# Nanobody replacements against a Clostridium collagen-like protein

The target is a collagen-like protein from Clostridium, and the sequence used here may represent one domain of it.

Target sequence: MSFDNYCHHHHDHKPNKCFIPPKIQIPRQSGPMGPKGPKGDKGDPGIPGIPGGLLGFADFYNTTEQKLDHNKPIAFANKGISGGKPIVPNAAYTIFTLQKNAKYLVLFQISANGNTSIGLALNGTLIPSSVVTDTGNTDTIGFSIIETTATNYTLSVINNNNSNLNVKDEPSHLIFLQLA

The site spans short strands and loops from Thr64 to Lys79, together with a loop from Pro89 to Ile95. The binder is a 126-residue nanobody, numbered sequentially rather than by an antibody scheme.

Starting binder: QVQLQESGGGLVQAGGSLRLSCAASGNLSSIFPMGWYRQAPGKERELVASILKNGDALYADSVKGRFTISRDNAKNTVYLQMNSLKPEDTAVYYCAAYDLARLGYTSDNDDDANYWGQGTQVTVSS

Here is the predicted structure of the unmutated complex.
């Protein structure tokens, strides 16, 4: 039985059934007011509108040393808190399948030795505006709002440096917040 | 180096159950995800299930609800309990392990496991 082996960069969604939470991202809607009509008794206030909230979220993190060649993805093989619409890693926890036709805030914080250049790739293609460079032995922190399509919906965090990236065994995080 | 030894395959009637085991040995200090892949004749190898050291698991949709992966870290062994087996589950099942310290360093294929077992045949008769 074949289907997409994860040709790891861009393969189709694994077959997980999504539970769609009832959260709806509708800003600032107040609850319903009673109909305009006869002056009523002092009625209860209308139900407030659904507050803005996240359709999905996940925290994946790393606590293991990694050495990565140019263009290789970082693994985040520990699952933290998540909820809402799923974000599904591959078996190596290097490629993360997002909802199609969606918008995400993606944040990374990478604990690494030496100079870094780290960016996001969507279906294996680097998003140039997501690239963060840093010097010294500090954390490399980046964030971008990305949009997925019907055909571009897998995300990875890649070493954009021409030299090896040396990820420390101190915590590194990849966080997804689905906005729409 | 890491060695993976599968056991537990065989012939079973549809609706039956099997339990696969994969014992790992060698330097396991950076081995985090382990799991099972399968390959049916004429098909590409596919992930069946994987599990982290803390027990968090992933499943292919085709086996979700029927298969359960588990891990005994003290024995360095991963198990796949396969219930409600169907003829479509017939395949060679491979144990796989990911070495996080080496995954992005030595592989041309970012998604490939670093270590593989020899495979064990599972045949589900109708």
């Amino acid at each position: 039985m074949s289907f997409d082996n994860y040709c790891h960069h861009h393969h189709d969604h694994k077959p997980n059934k999504c539970f769609i939470p009832p959260k709806i991202q509708i800003p600032r809607q107040s609850g319903p007011m009673g109909p305009k009509g006869p002056k009523g008794d002092k009625g209860d206030p209308g139900i407030p509108g659904i507050p803005g909230g996240l359709l999905g979220f996940a925290d994946f993190y790393n606590t293991t040393e990694q050495k990565l060649d140019h263009n290789k993805p970082i693994a985040f093989a520990n699952k933290g808190i998540s909820g809402g619409k799923p974000i599904v890693p591959n078996a190596a926890y290097t490629i993360f399948t997002l909802q199609k036709n969606a918008k995400y805030l993606v944040l990374f914080q990478i604990s690494a030795n030496g100079n870094t250049s780290i960016g996001l790739a969507l279906n294996g293609t680097l998003i140039p505006s997501s690239v963060v460079t840093d010097t010294g032995n500090t954390d490399t922190i980046g964030f971008s709002i990305i949009e997925t399509t019907a055909t571009n919906y897998t995300l990875s965090v890649i070493n954009n440096n021409n030299s090896n990236l040396n990820v420390k065994d101190e915590p590194s995080h990849l966080i997804f917040l689905q906005l729409a | 180096q890491v060695q993976l030894q599968e056991s537990g395959g065989g012939l079973v009637q549809a609706g039956g159950s099997l339990r696969l085991s994969c014992a790992a040995s060698g330097n396991l200090s950076s081995i985090f995800p382990m799991g099972w892949y399968r390959q049916a004749p004429g098909k590409e190898r596919e992930l069946v299930a994987s599990i982290l050291k803390n027990g968090d698991a992933l499943y292919a949709d085709s086996v979700k609800g029927r298969f359960t992966i588990s891990r005994d870290n003290a024995k360095n062994t991963v198990y796949l309990q396969m219930n409600s087996l169907k003829p479509e589950d017939t395949a060679v099942y491979y144990c796989a392990a990911y070495d996080l310290a080496r995954l992005g360093y030595t592989s041309d294929n970012d998604d490939d496991a670093n270590y593989w077992g020899q495979g064990t045949q599972v045949t589900v008769s109708s």

All structures and outcomes are computed, with no laboratory measurement behind them. Each round makes replacements in the incumbent, the best design up to that point, and is judged against it. Replaced residues always belong to the binder, and the partners they touch belong to the target.

## CDR3 and CDR1 along the target's Thr64–Ala77 stretch

Round 1 changes Tyr98 to Phe, Ala101 to Leu and Tyr105 to Lys, all in CDR3. Tyr98 rests on the target's Ala91 and Ala92, Ala101 grazes Glu65 through Lys67, and Tyr105 lies against Lys67. The variant is predicted to be the stronger binder and becomes the incumbent. In a shifted pose, Phe98 keeps both alanines, Leu101 meets Glu65 and Lys105 forms a salt bridge with Asp69, to which the binder's Thr106 now hydrogen-bonds. Better pairing with this acidic residue may explain the gain, although no replacement is isolated.

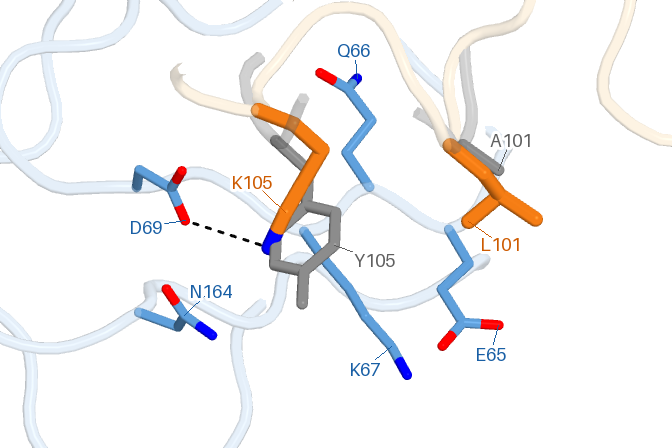
Tyr105 to Lys and Ala101 to Leu near Glu65, Lys67 and Asp69, with old side chains gray, new ones orange and target residues blue. Throughout, dashed lines are the polar contacts of just the one model drawn; the text follows the consensus of the predictions, so the two can differ.

Round 2 changes Leu100 to Phe and Leu101 to Gly, where the leucines touch Thr64 and Ala77, and Glu65, respectively. The modelled complex binds far less tightly than the incumbent. The binder sits differently, with Phe100 on Ala75, Ala77 and Ala92, and Gly101 without a lasting partner. A bulkier ring beside a flexible glycine may reshape the loop.

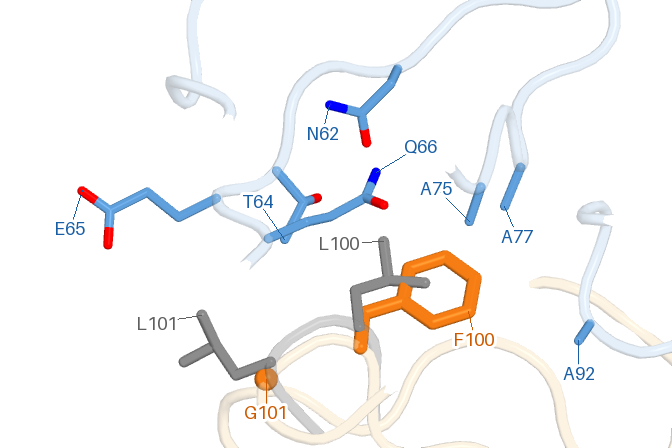
Leu100 to Phe and Leu101 to Gly near the target's Thr64, Glu65, Ala75 and Ala77.

Round 3 changes Pro33 to Val in CDR1 and Thr106 to Ser. Pro33 contacts Ala77, while Thr106 hydrogen-bonds to Asp69 through backbone and side chain. Predicted binding moves neither up nor down, and the incumbent stays. Despite a different pose, in which Val33 only brushes Ala91, Ser106 preserves the bonds to Asp69. This suggests that the hydroxyl matters more than threonine's methyl group.

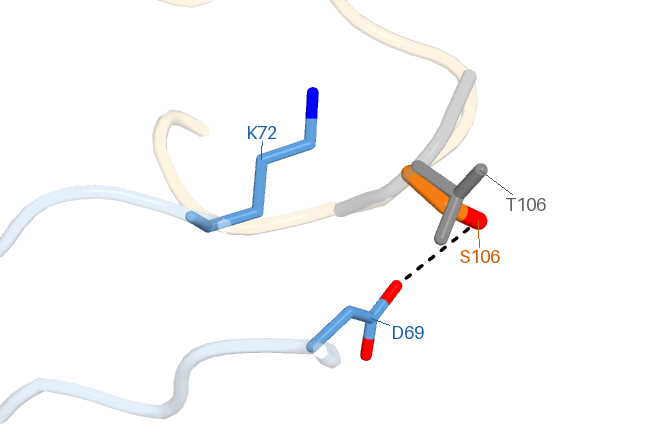
Thr106 to Ser beside the target's Asp69 and Lys72, with the old binder superimposed on the new pose.

Round 4 changes Pro33 to Asp, Phe98 to His and Gly104 to Met. Pro33 meets Ala77, Phe98 covers Ala91 and Ala92, and Gly104 makes a backbone-to-backbone hydrogen bond with Asp69. Together the replacements sharply reduce predicted binding. No reliable placement emerges, so new contacts cannot be read. Polar groups facing alanines, or a side chain added at a close backbone contact, could each be responsible.

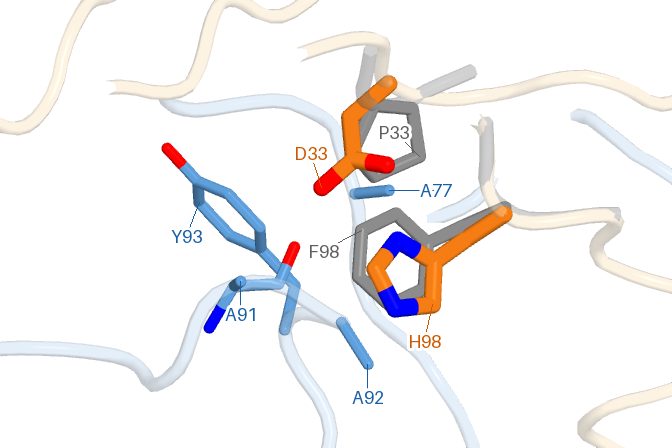
Pro33 to Asp and Phe98 to His, overlaid on the earlier pose near the target's Ala77, Ala91 and Ala92.

## The Tyr93 surface and the Asp69–Lys72 loop

Round 5 changes Pro33 to Val and, in CDR2, Leu52 to Thr. Both old residues touch Ala77, and Leu52 also reaches Tyr93. The variant is the stronger predicted binder and is carried forward. As the binder shifts, Val33 and Thr52 both settle against Tyr93. The binder's Phe32 trades Thr64 for Ala75 and Ala92, Asn54 gains a hydrogen bond to Asn78, and Leu101 leaves Glu65. Since Val33 brought no gain alongside Ser106, the smaller residue at 52, alone or with valine, plausibly permits the better seating.

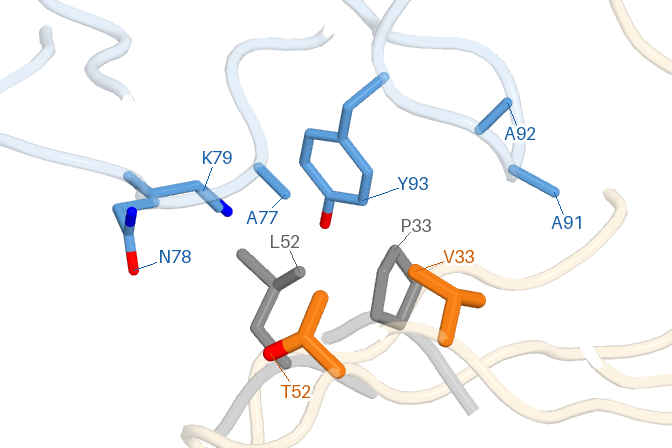
Leu52 to Thr and Pro33 to Val around the target's Ala77, Asn78 and Tyr93.

Round 6 changes Arg102 to Leu, Thr106 to Ser, Asp108 to Tyr and Asn114 to His, all in CDR3. Thr106 bonds to Asp69 and the Asp108 backbone to Lys72, while the other two have no persistent partner. This complex is predicted to bind more tightly, and the variant becomes the incumbent. Ser106 and Tyr108 retain those bonds, and Leu102 and His114 remain free of the target. The binder's Leu103 and Asp110 gain contact with Thr94, while Phe32 releases Ala75. The benefit may therefore be indirect, through loop shape, and cannot be assigned to one replacement.

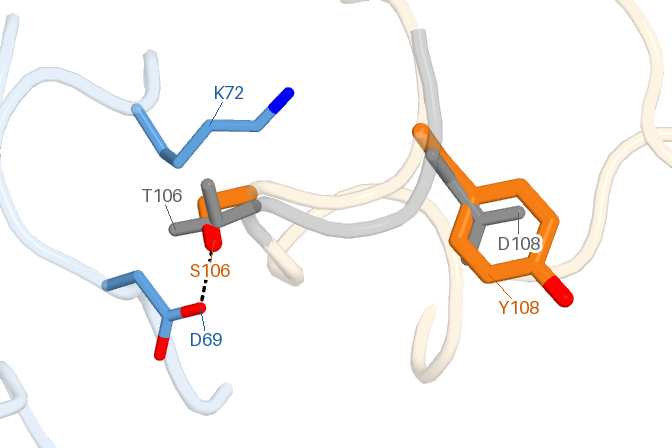
Thr106 to Ser and Asp108 to Tyr beside the target's Asp69 and Lys72.

Round 7 changes Asn54 to Ser, Ser106 to Trp and Asp111 to Ser. Asn54 bonds to Asn78, Ser106 bonds to Asp69, and Asp111 skims Asn90 and Ile95. Predicted binding moves steeply downward. Ser54 scarcely reaches Asn78, Ser111 loses contact, and Trp106 bonds through its backbone to Lys72 instead. In the displaced pose, the binder's Gly104 and Lys105 lose their backbone bonds to Asp69 and Lys72, and Leu103 leaves Ala92. New contacts at Ala75 and Lys79 evidently fail to compensate. A large ring replacing the small hydroxyl probably disrupts the pairing between loops.

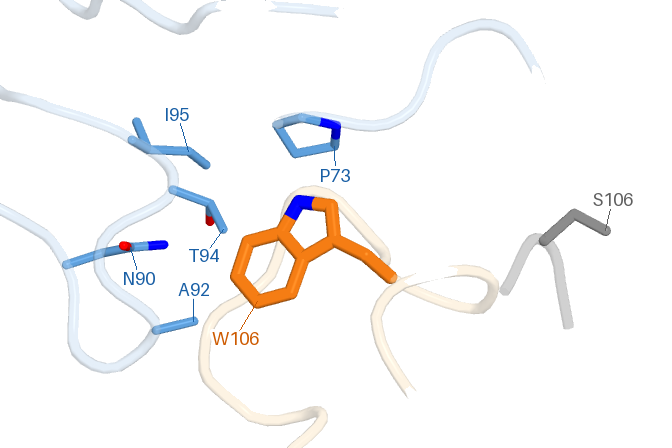
Ser106 to Trp near the target's Pro73, Thr94 and Ile95, with the old binder superimposed on the new pose.

Round 8 changes Asn54 to Asp, Asp56 to Leu and Phe98 to Trp. Asn54 bonds to Asn78, Asp56 lightly meets Lys79 and Tyr93, and Phe98 covers Ala91 and Ala92. The replacements leave predicted binding essentially unaltered and are not kept. Leu56 lies against Asn78, Lys79 and Tyr93, and Trp98 holds both alanines. However, Asp54 loses the hydrogen bond and the binder's framework Leu47 leaves Ala91, so gains and losses may cancel.

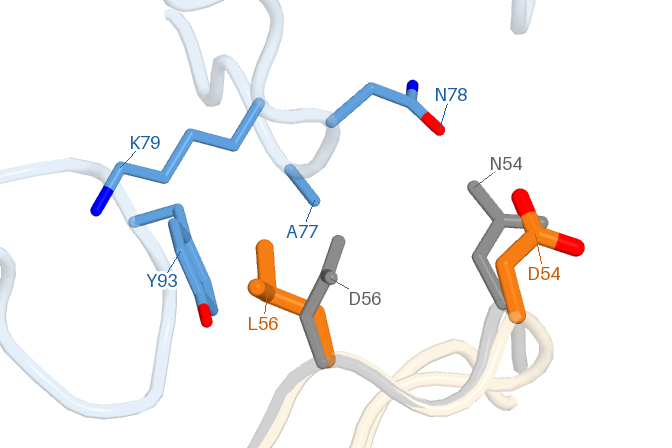
Asp56 to Leu and Asn54 to Asp near the target's Asn78, Lys79 and Tyr93, with the old binder superimposed on the new pose.

## CDR3 backbone contacts and their flanks

Round 9 changes Thr52 to Trp, Gly104 to Tyr and Lys105 to Arg. Thr52 rests on Tyr93, while the backbones of Gly104 and Lys105 bond to Asp69 and Lys72. The variant is predicted to be much the weaker binder, and its position on the target is unresolved. Large rings at 52 and 104 seem likelier causes than the conservative move to arginine.

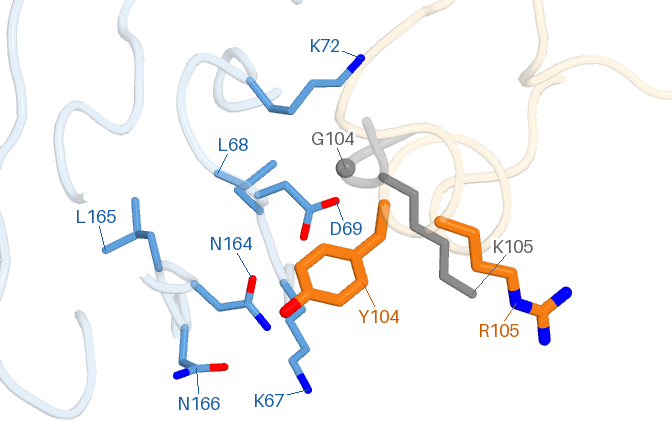
Gly104 to Tyr and Lys105 to Arg, overlaid on the earlier pose near the target's Lys67, Asp69 and Lys72.

Round 10 changes Val33 to Ile, Asp56 to Pro and Leu100 to Phe. Val33 touches Tyr93, Asp56 grazes Lys79 and Tyr93, and Leu100 lies on Thr64 and Gln66. The modelled complex binds less tightly than the incumbent. Ile33 adds Ala77 and Ala92, Pro56 meets Lys79, and Phe100 adds Ala75 and Ala77, but the binder's Phe32 loses Ala92. The enlarged side chains may crowd a patch already occupied by Phe32.

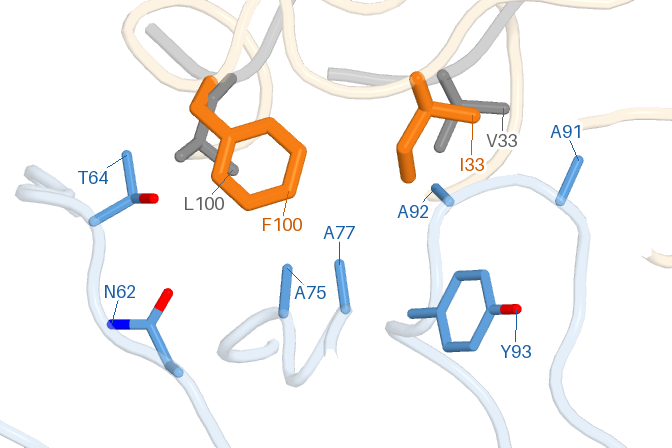
Leu100 to Phe and Val33 to Ile near the target's Thr64, Ala77, Ala92 and Tyr93.

Round 11 changes Tyr108 to Val and Asp110 to Ala. The Tyr108 backbone bonds to Lys72, while Asp110 forms a salt bridge with Lys72, touches Pro73 and has a backbone hydrogen bond with Thr94. Computed binding moves downward. Val108 keeps its bond, but Ala110 retains only Pro73, and the binder's Leu103 leaves Ala92. Losing the polar contacts at 110 is the likeliest explanation.

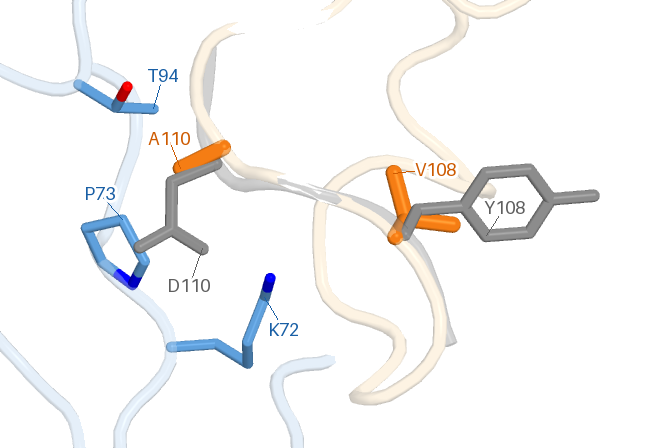
Asp110 to Ala and Tyr108 to Val beside the target's Lys72, Pro73 and Thr94.

Round 12 changes Asn54 to Gly and Leu58 to Thr in CDR2. Asn54 bonds to Asn78, and Leu58 spans Pro89 and Tyr93. This pair reduces predicted binding. Gly54 has no stable contact, and Thr58 only just reaches its partners. Because round 8 gave up the Asn78 bond without a net cost, reduced nonpolar coverage at 58 may matter more, though Leu56 could have masked the loss there.

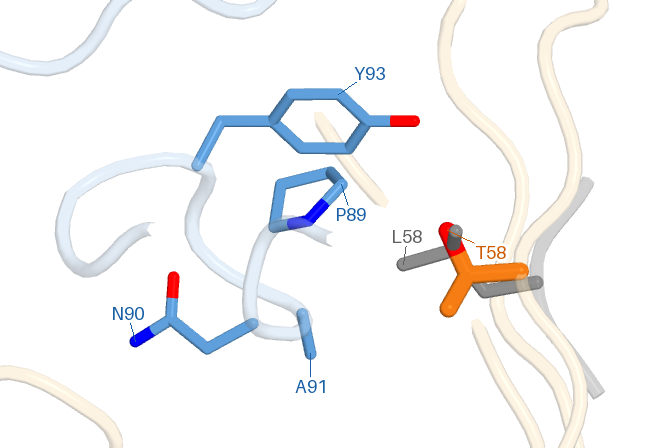
Leu58 to Thr beside the target's Pro89 and Tyr93.

Round 13 changes Leu103 to Tyr, Gly104 to Asp and Asp110 to Ile. Leu103 touches Ala92 and Thr94, Gly104 pairs with the Asp69 backbone, and Asp110 engages Lys72, Pro73 and Thr94. The variant is by far the weaker predicted binder, with no dependable arrangement on the target. Asp104 would bring like charge near Asp69, and Ile110 cannot form a salt bridge, so both are suspects.

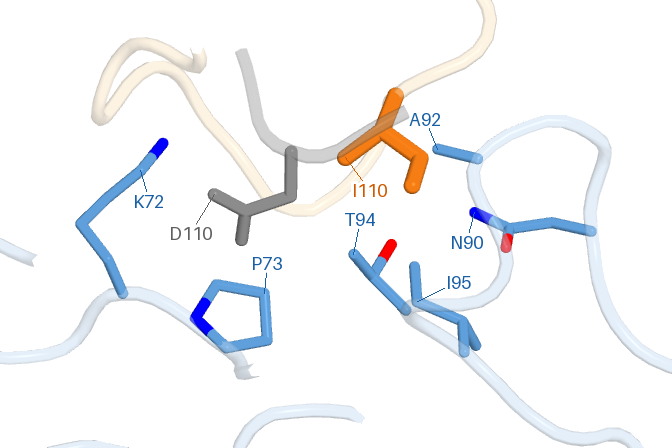
Asp110 to Ile, overlaid on the earlier pose near the target's Lys72, Pro73 and Thr94.

## CDR1 and CDR2 against the Pro89–Ile95 loop

Round 14 changes Val33 to Phe, Asp56 to Trp and Leu58 to Tyr. All three old residues border Tyr93, with Asp56 also brushing Lys79 and Leu58 touching Pro89. The complex is expected to bind far less tightly, and its geometry is uncertain. Three aromatic rings probably exceed the room around Tyr93.

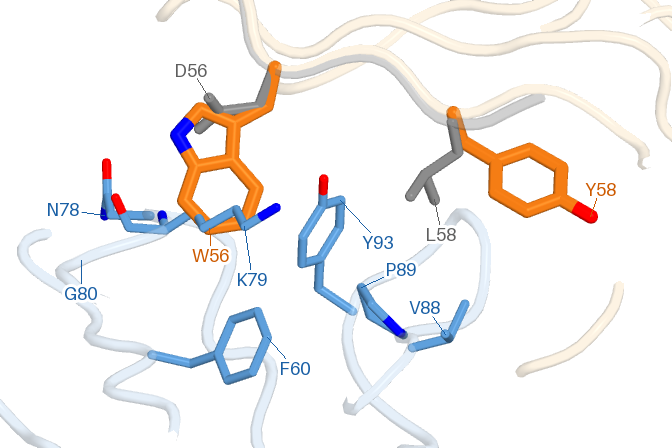
Asp56 to Trp and Leu58 to Tyr, overlaid on the earlier pose near the target's Lys79, Pro89 and Tyr93.

Round 15 changes Phe32 to Tyr, Thr52 to Phe, Ser106 to Arg and Asn109 to Tyr. Phe32 covers Ala77 and Ala92, Thr52 meets Tyr93, Ser106 bonds to Asp69, and Asn109 grazes Lys72. Predicted binding drops sharply, and no trustworthy pose results. Although arginine could complement Asp69 in charge, bulk at 52 and 106 recalls rounds 9 and 7 and may again obstruct the fit.

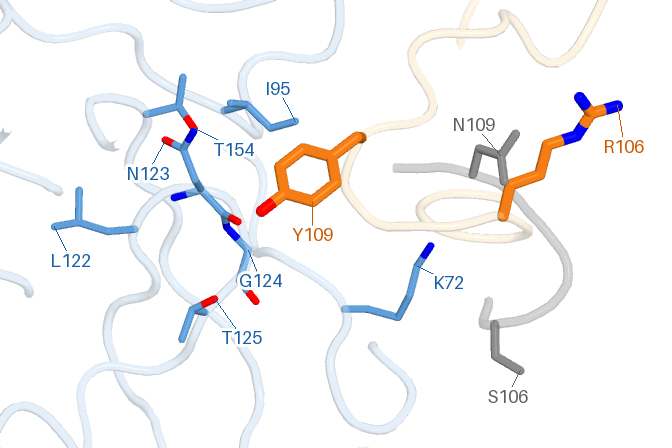
Asn109 to Tyr and Ser106 to Arg, overlaid on the earlier pose near the target's Lys72 and Ile95.

Round 16 changes Val33 to Gln, Ser50 to Lys and Asp111 to Tyr. Val33 rests on Tyr93, Ser50 skims Ala91, and Asp111 lies just within reach of Asn90 and Ile95. The combination greatly reduces predicted binding and leaves the binder's placement in doubt. Long polar side chains at 33 and 50 may be hard to bury against this largely nonpolar surface.

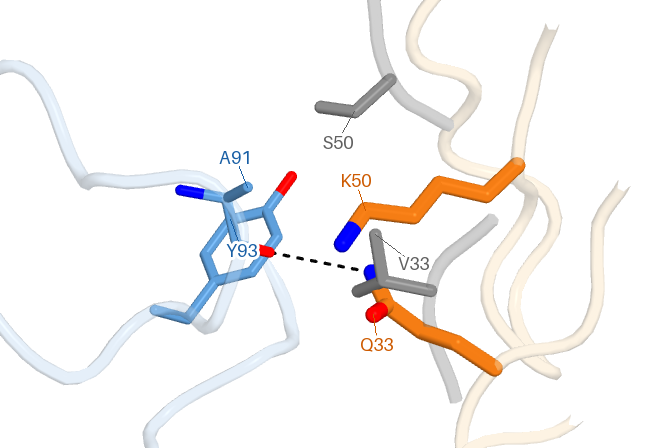
Val33 to Gln and Ser50 to Lys near the target's Ala91 and Tyr93.

Round 17 changes Val33 to Ile and Asp110 to Glu, lengthening the residues that meet Tyr93 and Lys72, respectively. The variant is the weaker binder in the prediction. Ile33 adds Ala92, while Glu110 keeps the salt bridge and Pro73, adds Ile95 and bonds to Thr94 through its side chain. The binder's Asp56 also gains a bond to the Lys79 backbone. These contacts do not explain the decline, although Ile33 also appears in the weaker variant of round 10.

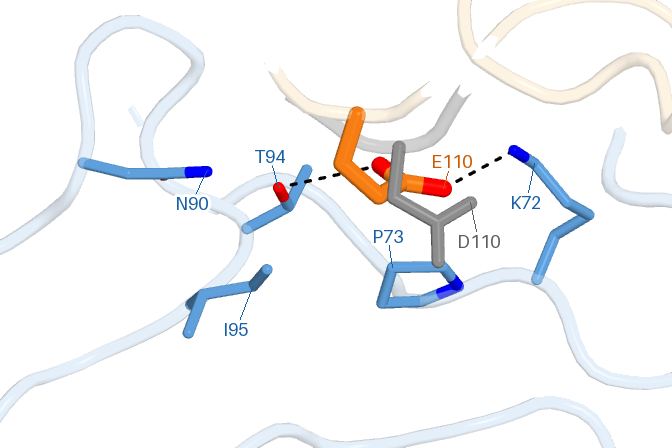
Asp110 to Glu among the target's Lys72, Pro73, Thr94 and Ile95.

## The interface as a whole

The best design is the round 6 variant, which accumulates the replacements of rounds 1, 5 and 6. Its interface is modelled with confidence, and it is predicted to bind far better than the starting nanobody.

Final binder: QVQLQESGGGLVQAGGSLRLSCAASGNLSSIFVMGWYRQAPGKERELVASITKNGDALYADSVKGRFTISRDNAKNTVYLQMNSLKPEDTAVYYCAAFDLLLLGKSSYNDDDAHYWGQGTQVTVSS

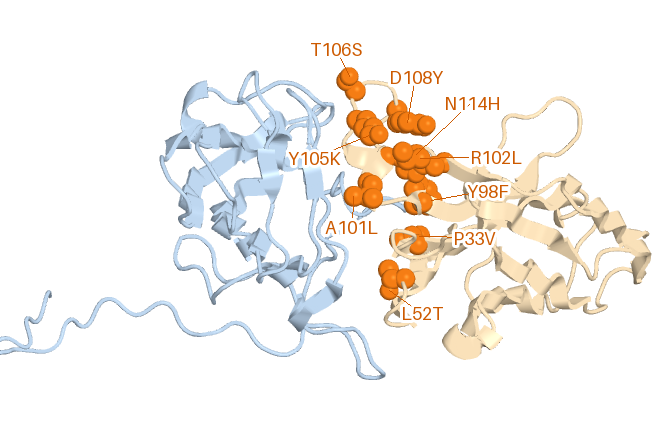
The whole final complex, with the target pale blue, the binder pale orange and side chains that differ from the start as orange spheres.

The predictions favor a CDR3 that pairs its backbone with the target's Asp69 and Lys72 through binder positions 104, 105, 106 and 108. They favor glycine at 104, a small hydroxyl-bearing residue at 106, and aspartate at 110 to meet Lys72 and Thr94.

On the nonpolar side, they favor compact Val33 and Thr52 against the target's Tyr93, with Leu58 spanning Pro89 and Tyr93. The target's Ala77, Ala91 and Ala92 are covered by the binder's Phe32, Leu47, Phe98 and Leu103, while Leu100 suits Thr64 and Gln66. The bond from binder Asn54 to target Asn78 appears more negotiable.

The predictions disfavor any side chain tried at 104, bulk at 52 and 106, phenylalanine at 100, polar residues or anything larger than valine at 33, and removal of the charge at 110. These preferences are inferred from combined replacements, but they suggest that a close fit matters more to this target than added contact.